The target is DNA-binding protein HB1, with this sequence: MAKNRTELVAEVAEKSGKSQATVNAVLDAVFQAFETSVSKGEKITIPGWLAIERTDRAARTGRNPQTGETIQIPAGHGVKLTAGSKLKAAVATKKKATKATSKKKK

The starting antibody Fv, with its heavy (H:) and light (L:) chains each numbered sequentially, is: VH: QITLKESGPTLVKPTQTLTLTCTVSGFSVSDYAVNWIRQPPGKALEWLGVINYLSEQDYNAAFMSRLTITKDNSKNQVVLTMNNMDPVDTATYYCARFGGKSAGGAIAYWGQGTLVTVSS VL: DIQMTQSPSSLSASVGDRVTITCKASQDIRKMLAWYQQKPGKAPKLLIYDASNRATGVPDRFSGSGYGTDFTFTISSLQPEDIATYFCQQNYDDSRTFGQGTKLEIK

Predicted starting complex, target first:
Amino acid sequence: MAKNRTELVAEVAEKSGKSQATVNAVLDAVFQAFETSVSKGEKITIPGWLAIERTDRAARTGRNPQTGETIQIPAGHGVKLTAGSKLKAAVATKKKATKATSKKKK
Amino acid sequence: QITLKESGPTLVKPTQTLTLTCTVSGFSVSDYAVNWIRQPPGKALEWLGVINYLSEQDYNAAFMSRLTITKDNSKNQVVLTMNNMDPVDTATYYCARFGGKSAGGAIAYWGQGTLVTVSS
Amino acid sequence: DIQMTQSPSSLSASVGDRVTITCKASQDIRKMLAWYQQKPGKAPKLLIYDASNRATGVPDRFSGSGYGTDFTFTISSLQPEDIATYFCQQNYDDSRTFGQGTKLEIK
């Protein structure tokens, strides 16, 4: 099941003991900080958890599919999120004990 | 399943320190915050404070000068200490937990409460 | 602190009546209001959260509505076992303020 922002805020509030208003305000501040940093091209890294950064695409040329004429596609930006090691470990498939136990010989 | 139970003295004298223990089961205090709330006889409930999963406290400003909340993760216990008790502090004291997403941040799990009487 | 004002402070009603209790917040708390039932000598029991959602196991006759500052709690058909004091609570900010309560009696 997917968890929406309201549900996440309630869960964080019950762990932290802070009100939902406080949790929501802090979460908004975090997202605003992400927005500001990526707009400036500054990378944010939260070790173990994630990184967020702006990516840059160079200007390039393409073709108009209706006329066949060369068109200019301007330079652009994207945003990249990279999972940290704690998140990768959390979703890693654990080796099943059956392979290890099926090799046992008494 | 989830239970909380308050224990401690039911009678204290003015100026004495009250110590109440909340023993919980069905969840770990290392994972969830626990609140203390009181109710003077015939009056409204008053939120006293909370201790969170990291043992950080937040207190009602009206009580914070004489209130301390601590916990012992290994015993699954939370302890309320309130100094300099006065007869106006006579109340039923509850420990309680938030109900999570199925309760929208409301307090859903309550102990049975313990009446503490403050009199000479 | 956000003040929570309940009305009425007490009321009497007959079995089968529709009962309405109001709660007013001193500032916008969105939908972050809970309603509790408390019987004498017992801990509060959560009935309604987020203004309108029934907690698990709460009968359909209990309902709530509202957003912002004005909230209503309703018992659609009063039953004898509904004799209790009812409280609202805001959980919008850290003060977590309770209303003063409404004592409900049969007769």

Every structure and effect on binding described here comes from computation rather than measurement.

What does H:D31G do in CDR-H1? It is predicted to be harmless, and the starting design remains the reference, the best design so far. This position hydrogen bonds to target K15 through its backbone, which glycine preserves, so the aspartate side chain seems dispensable.

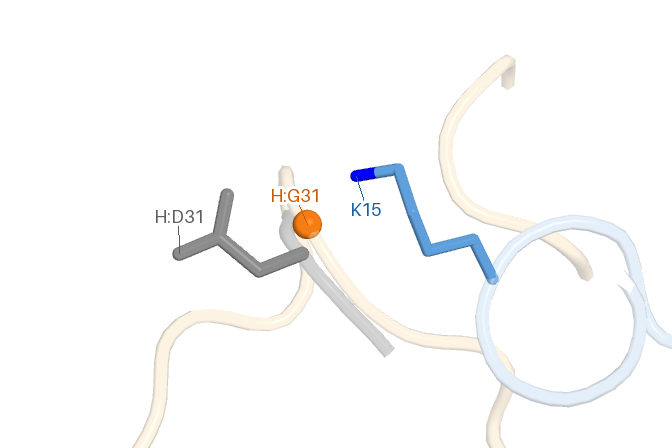
H:D31G beside target K15, with the old side chain gray, the new one orange and target residues blue. Only one of the repeated predictions is pictured each time, with dashes for its possible hydrogen bonds; a bond that most other predictions lack is treated as absent in the text.

How does H:N52Y fare in CDR-H2? By the model, the variant is far less likely to bind. The asparagine rests against target S16 and hydrogen bonds to its backbone. With tyrosine there is no reliable placement of the antibody, so it is only an inference that the ring is too big for this snug polar site.

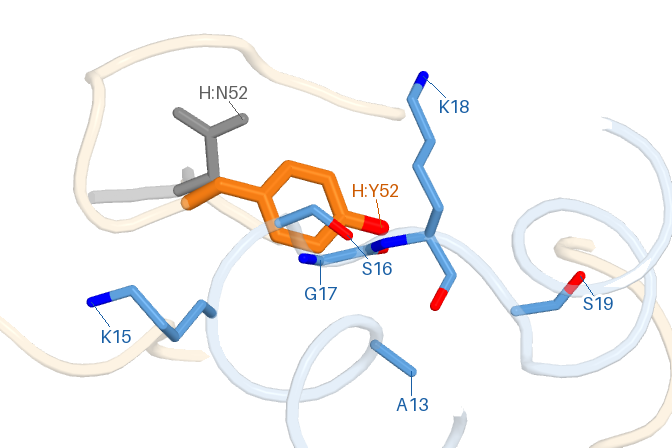
H:N52Y overlaid on the earlier design's pose, near target A13 and K15 through S19.

What happens with H:G105Q in CDR-H3? The mutation is predicted to be harmful. The glycine only grazes target Q20, and the glutamine variant cannot be positioned with confidence. The loop may need glycine's small size or backbone freedom here.

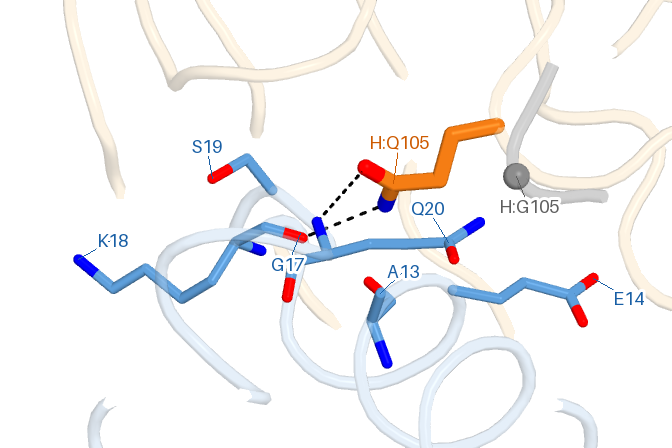
H:G105Q with target A13, E14 and G17 through Q20.

And H:G100V, in the same loop? The model makes this design less likely to bind. Glycine's backbone hydrogen bonds to target E14, whereas valine hardly meets that residue. A branched side chain plausibly disfavors the loop shape that allows the bond.

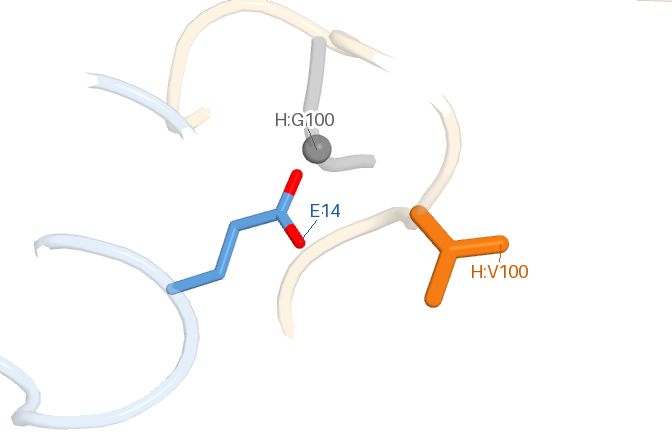
H:G100V next to target E14.

What comes of L:M32E in CDR-L1? It is predicted to be helpful, and the variant becomes the reference. Methionine merely lies against target Q20, but glutamate forms a hydrogen bond with it. A carboxylate is a natural partner for a glutamine amide, which probably explains the gain, even though L:D94 gives up a hydrogen bond to target S19.

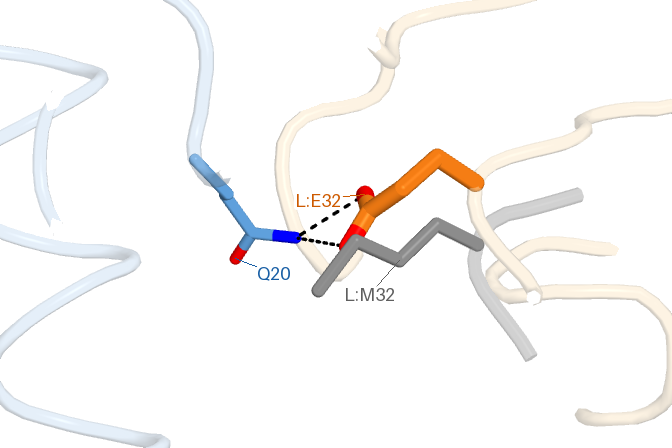
L:M32E alongside target Q20.

Does H:Y32F in CDR-H1 make a difference? It is predicted to be neutral, so the reference stays. Both rings press against target E14, suggesting that the tyrosine hydroxyl contributes little.

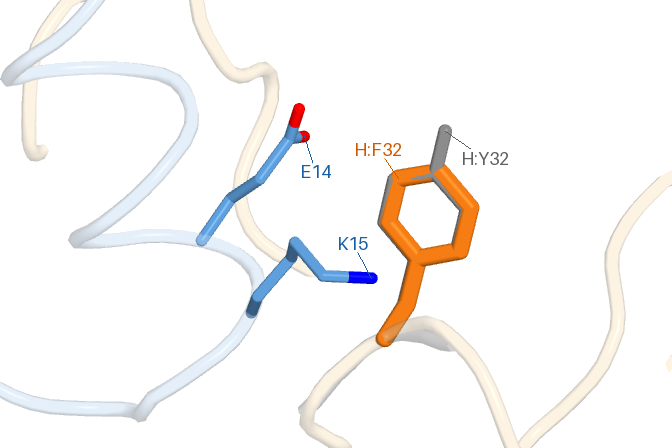
H:Y32F with target E14 and K15.

How do H:N52D, H:G100R and the CDR-L3 mutation L:Y92N behave together? The combination is predicted to be harmful. H:D52 still touches target S16 but loses the hydrogen bond to its backbone, perhaps because aspartate lacks asparagine's donor group. H:R100 keeps the backbone bond to target E14, while L:N92 only brushes target S19 and A21, where tyrosine offers a backbone bond and packing, respectively. Elsewhere, the salt bridge from H:R97 to target E14 and the bond from L:E32 to target Q20 disappear. The blame cannot be assigned to any one mutation.

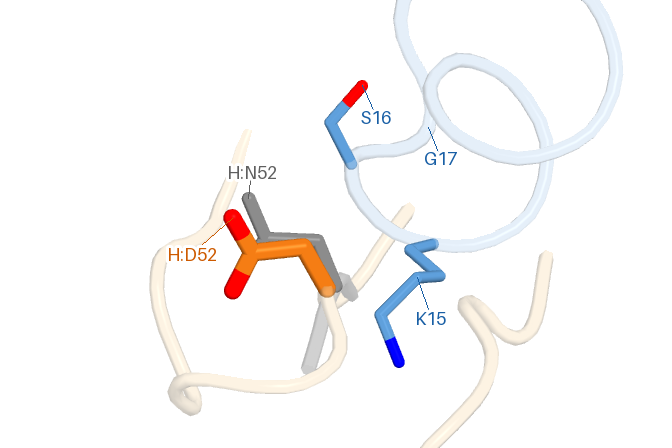
H:N52D near target K15, S16 and G17.

What about H:Y32H, H:G100R and L:Y92W as a set? By the model, this variant is less likely to bind. H:H32 trades packing on target E14 for a hydrogen bond, and L:W92 retains tyrosine's contacts with target S19 and A21. H:R100, however, loses the backbone bond to E14. Arginine is a suspect because it also appears in the previous round, but it is never tested alone.

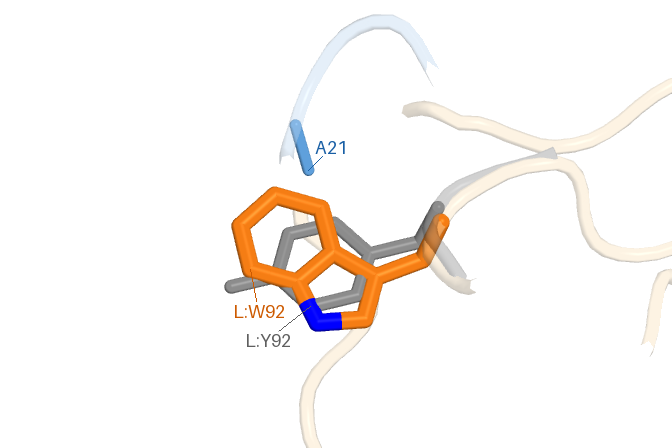
L:Y92W beside target A21.

Where does H:Y32L lead? It yields a design that the model finds more likely to bind, and it is carried forward. Tyrosine packs against target E14, while leucine reaches both E14 and K15. Those charged residues have nonpolar stems, and a compact aliphatic side chain may fit against them better than a flat ring.

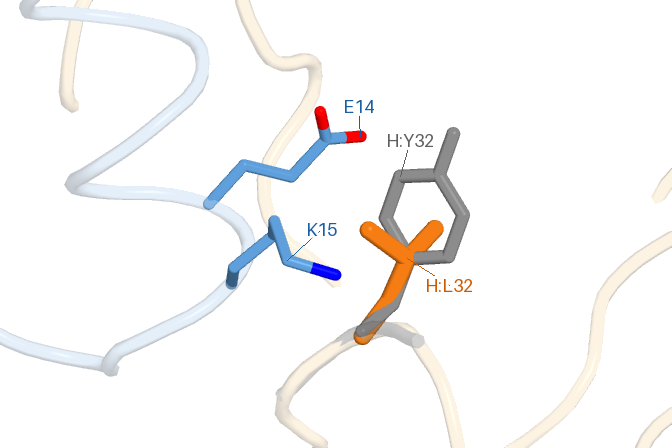
H:Y32L with target E14 and K15.

What is the effect of H:Y53L in CDR-H2? It is predicted to be harmless, and the reference keeps its tyrosine. Leucine preserves the main-chain hydrogen bond and the packing with target K15. Contact with target S16 goes, as does the bond from H:D31 to K15, at little apparent cost. An aromatic ring seems unnecessary here.

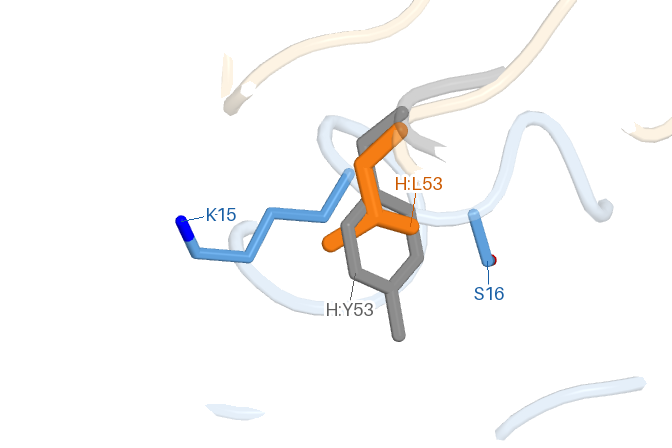
H:Y53L next to target K15 and S16.

What happens when H:A33K in CDR-H1 joins H:G100H and H:G104Q in CDR-H3? The trio is predicted to be very harmful. In the reference, H:A33 bonds backbone to backbone with target E14, and the glycines sit lightly against target A10, E14 and Q20. The variant has no trustworthy modelled arrangement. Crowding is a reasonable guess, since each mutation enlarges a small residue near the target, but their effects cannot be separated.

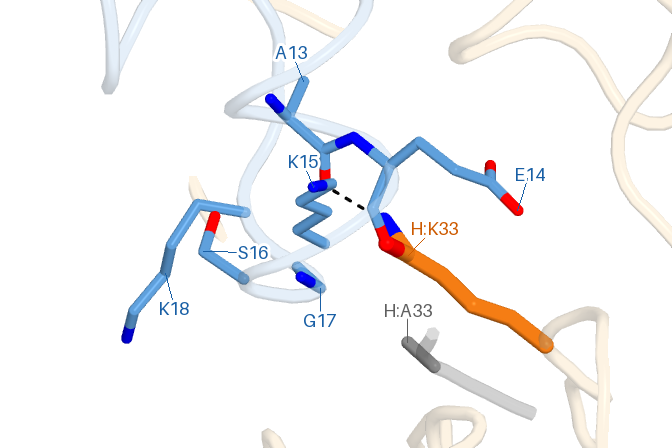
H:A33K among target residues A13 through K18.

How does the design respond to H:S102P in CDR-H3? It becomes less likely to bind, by the model. Neither serine nor proline holds a lasting contact with the target, so the effect looks indirect. Proline restricts the backbone and may reshape the loop, and a hydrogen bond from L:D50 in CDR-L2 to target Q20 is lost.

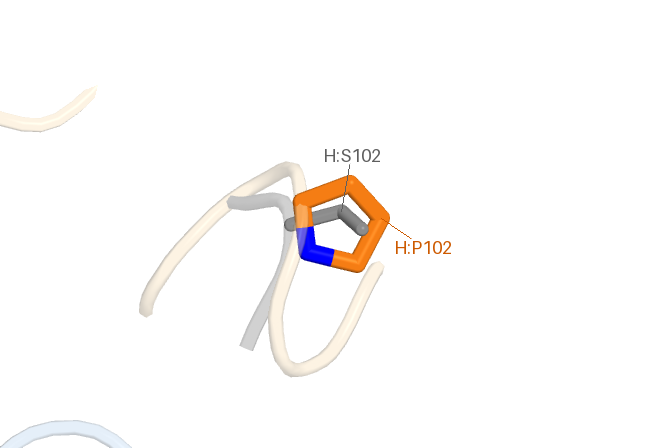
H:S102P, with no target residue near enough to draw.

What does H:G104Y do on its own? It is predicted to be harmful. Glycine just skims target A10 and Q20, while tyrosine packs against target T6 and A10, and L:D94 gains hydrogen bonding to target S19. Yet L:D50 again loses its bond to Q20. The added contacts apparently do not make up for disturbing that region or giving up glycine's flexibility.

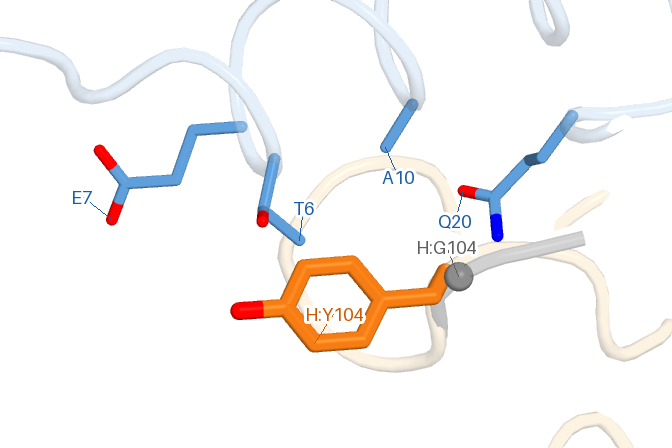
H:G104Y with target T6, E7, A10 and Q20.

What follows from H:D58S in CDR-H2? The predicted effect is neutral, and the reference is unchanged. Aspartate forms a salt bridge with target K18, whereas serine makes no persistent contact. The bridge may be worth little, as often happens when water competes for the charges.

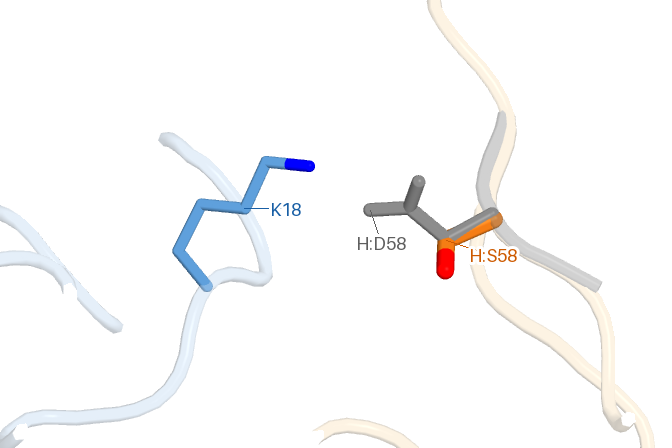
H:D58S beside target K18.

How does H:Y53A turn out? The model finds it far less likely to bind. Alanine keeps the main-chain bond to target K15 but loses the packing against K15 and S16. Across the interface, L:E32 and L:D50 also let go of target Q20. Since leucine is tolerated, this position seems to need enough bulk to cover K15.

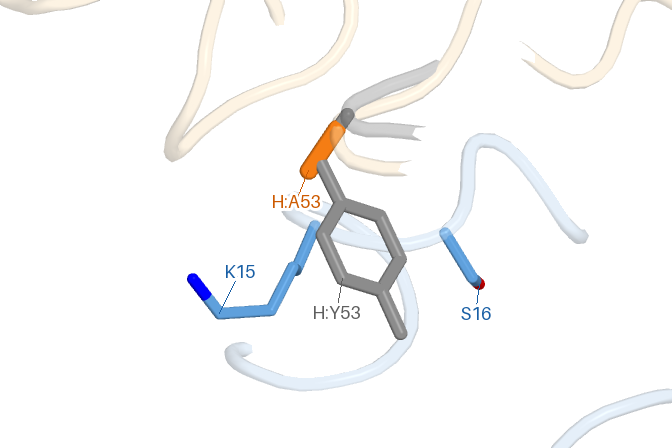
H:Y53A near target K15 and S16.

And H:L32W, back in CDR-H1? It is predicted to be strongly harmful. Tryptophan retains leucine's contacts with target E14 and K15 and adds target E11. CDR-H3 gains backbone hydrogen bonds but loses side-chain contacts: the H:R97 salt bridge to E14, H:F98 against target G17 and H:K101 against target E7. The large ring may be pushing that loop into a poorer arrangement.

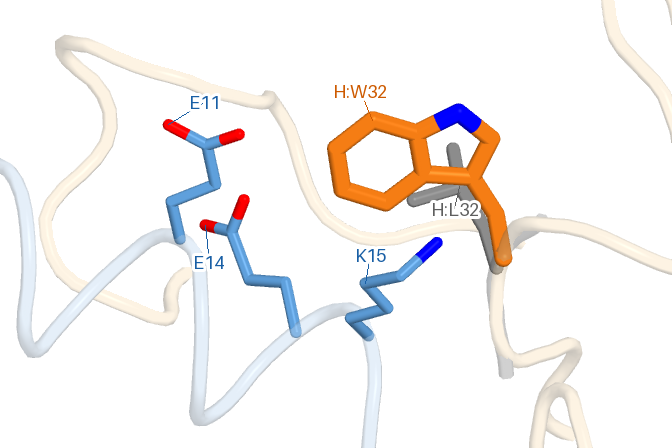
H:L32W with target E11, E14 and K15.

What does H:R97T do at the base of CDR-H3? It leaves the design less likely to bind, by the model. Arginine makes a salt bridge with target E14 that short, uncharged threonine cannot replace. This charge pair appears to matter more than the one at H:D58.

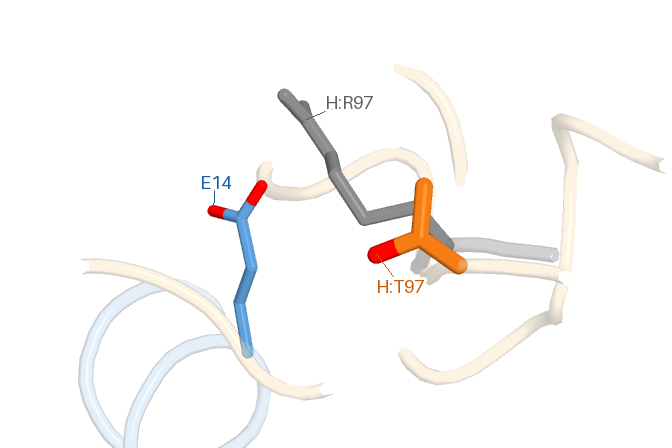
H:R97T next to target E14.

How do H:Y53L, H:R97K and the CDR-L3 mutation L:S95E fare together? The set is predicted to be helpful and enters the reference. H:L53 keeps its backbone bond and packing with target K15, and H:K97 maintains the salt bridge to target E14. L:E95, like the serine before it, has no stable target contact, but its neighbor L:D94 gains packing and a salt bridge with target K18, plus a bond to the backbone of target S19. That may be the source of the gain. H:Y53L alone is neutral, and no round isolates the other two mutations.

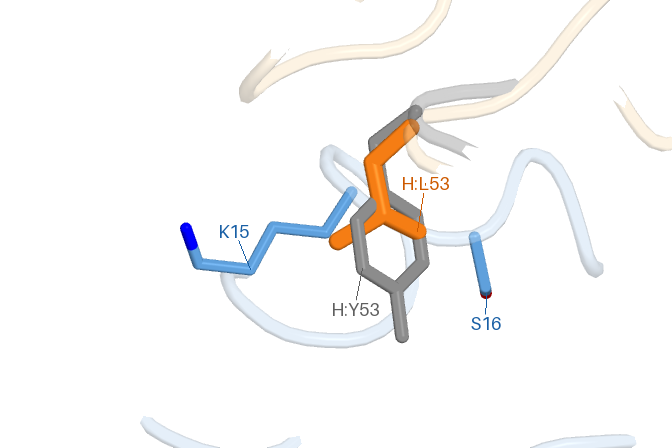
H:Y53L alongside target K15 and S16.

This last variant is the best overall, carrying H:Y32L, H:Y53L, H:R97K, L:M32E and L:S95E. By the model it is far more likely to bind than the start, with moderate confidence in the predicted interface. Its sequence is: VH: QITLKESGPTLVKPTQTLTLTCTVSGFSVSDLAVNWIRQPPGKALEWLGVINLLSEQDYNAAFMSRLTITKDNSKNQVVLTMNNMDPVDTATYYCAKFGGKSAGGAIAYWGQGTLVTVSS VL: DIQMTQSPSSLSASVGDRVTITCKASQDIRKELAWYQQKPGKAPKLLIYDASNRATGVPDRFSGSGYGTDFTFTISSLQPEDIATYFCQQNYDDERTFGQGTKLEIK

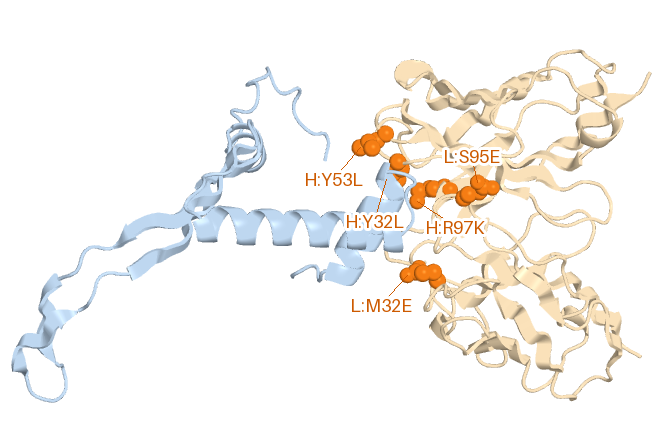
The whole final complex, with the target pale blue, the binder pale orange and the side chains that differ from the start as orange spheres.

The predictions favor a binder that grips the target from E14 to A21, combining backbone hydrogen bonds with well-sized side chains. Target E14 wants a positive partner at H:97, either arginine or lysine. Target E14 and K15 also favor nonpolar cover: leucine does best among the residues tried at H:32, and leucine or tyrosine serves at H:53. Target Q20 suits hydrogen bond acceptors, supplied by L:E32 and L:D50. The target's backbone is held by H:A33, H:N52, H:L53, L:D94 and L:R96, with L:D94 also pairing with target K18 and L:Y92 resting on target A21. The side chains of H:D31 and H:D58 look more open to change.

The predictions argue against tryptophan at H:32, a large ring at H:52, trimming H:53 to alanine and removing the charge at H:97. They also favor keeping the glycines at H:100, H:104 and H:105 and avoiding proline at H:102, so that this stretch of CDR-H3 stays small and flexible.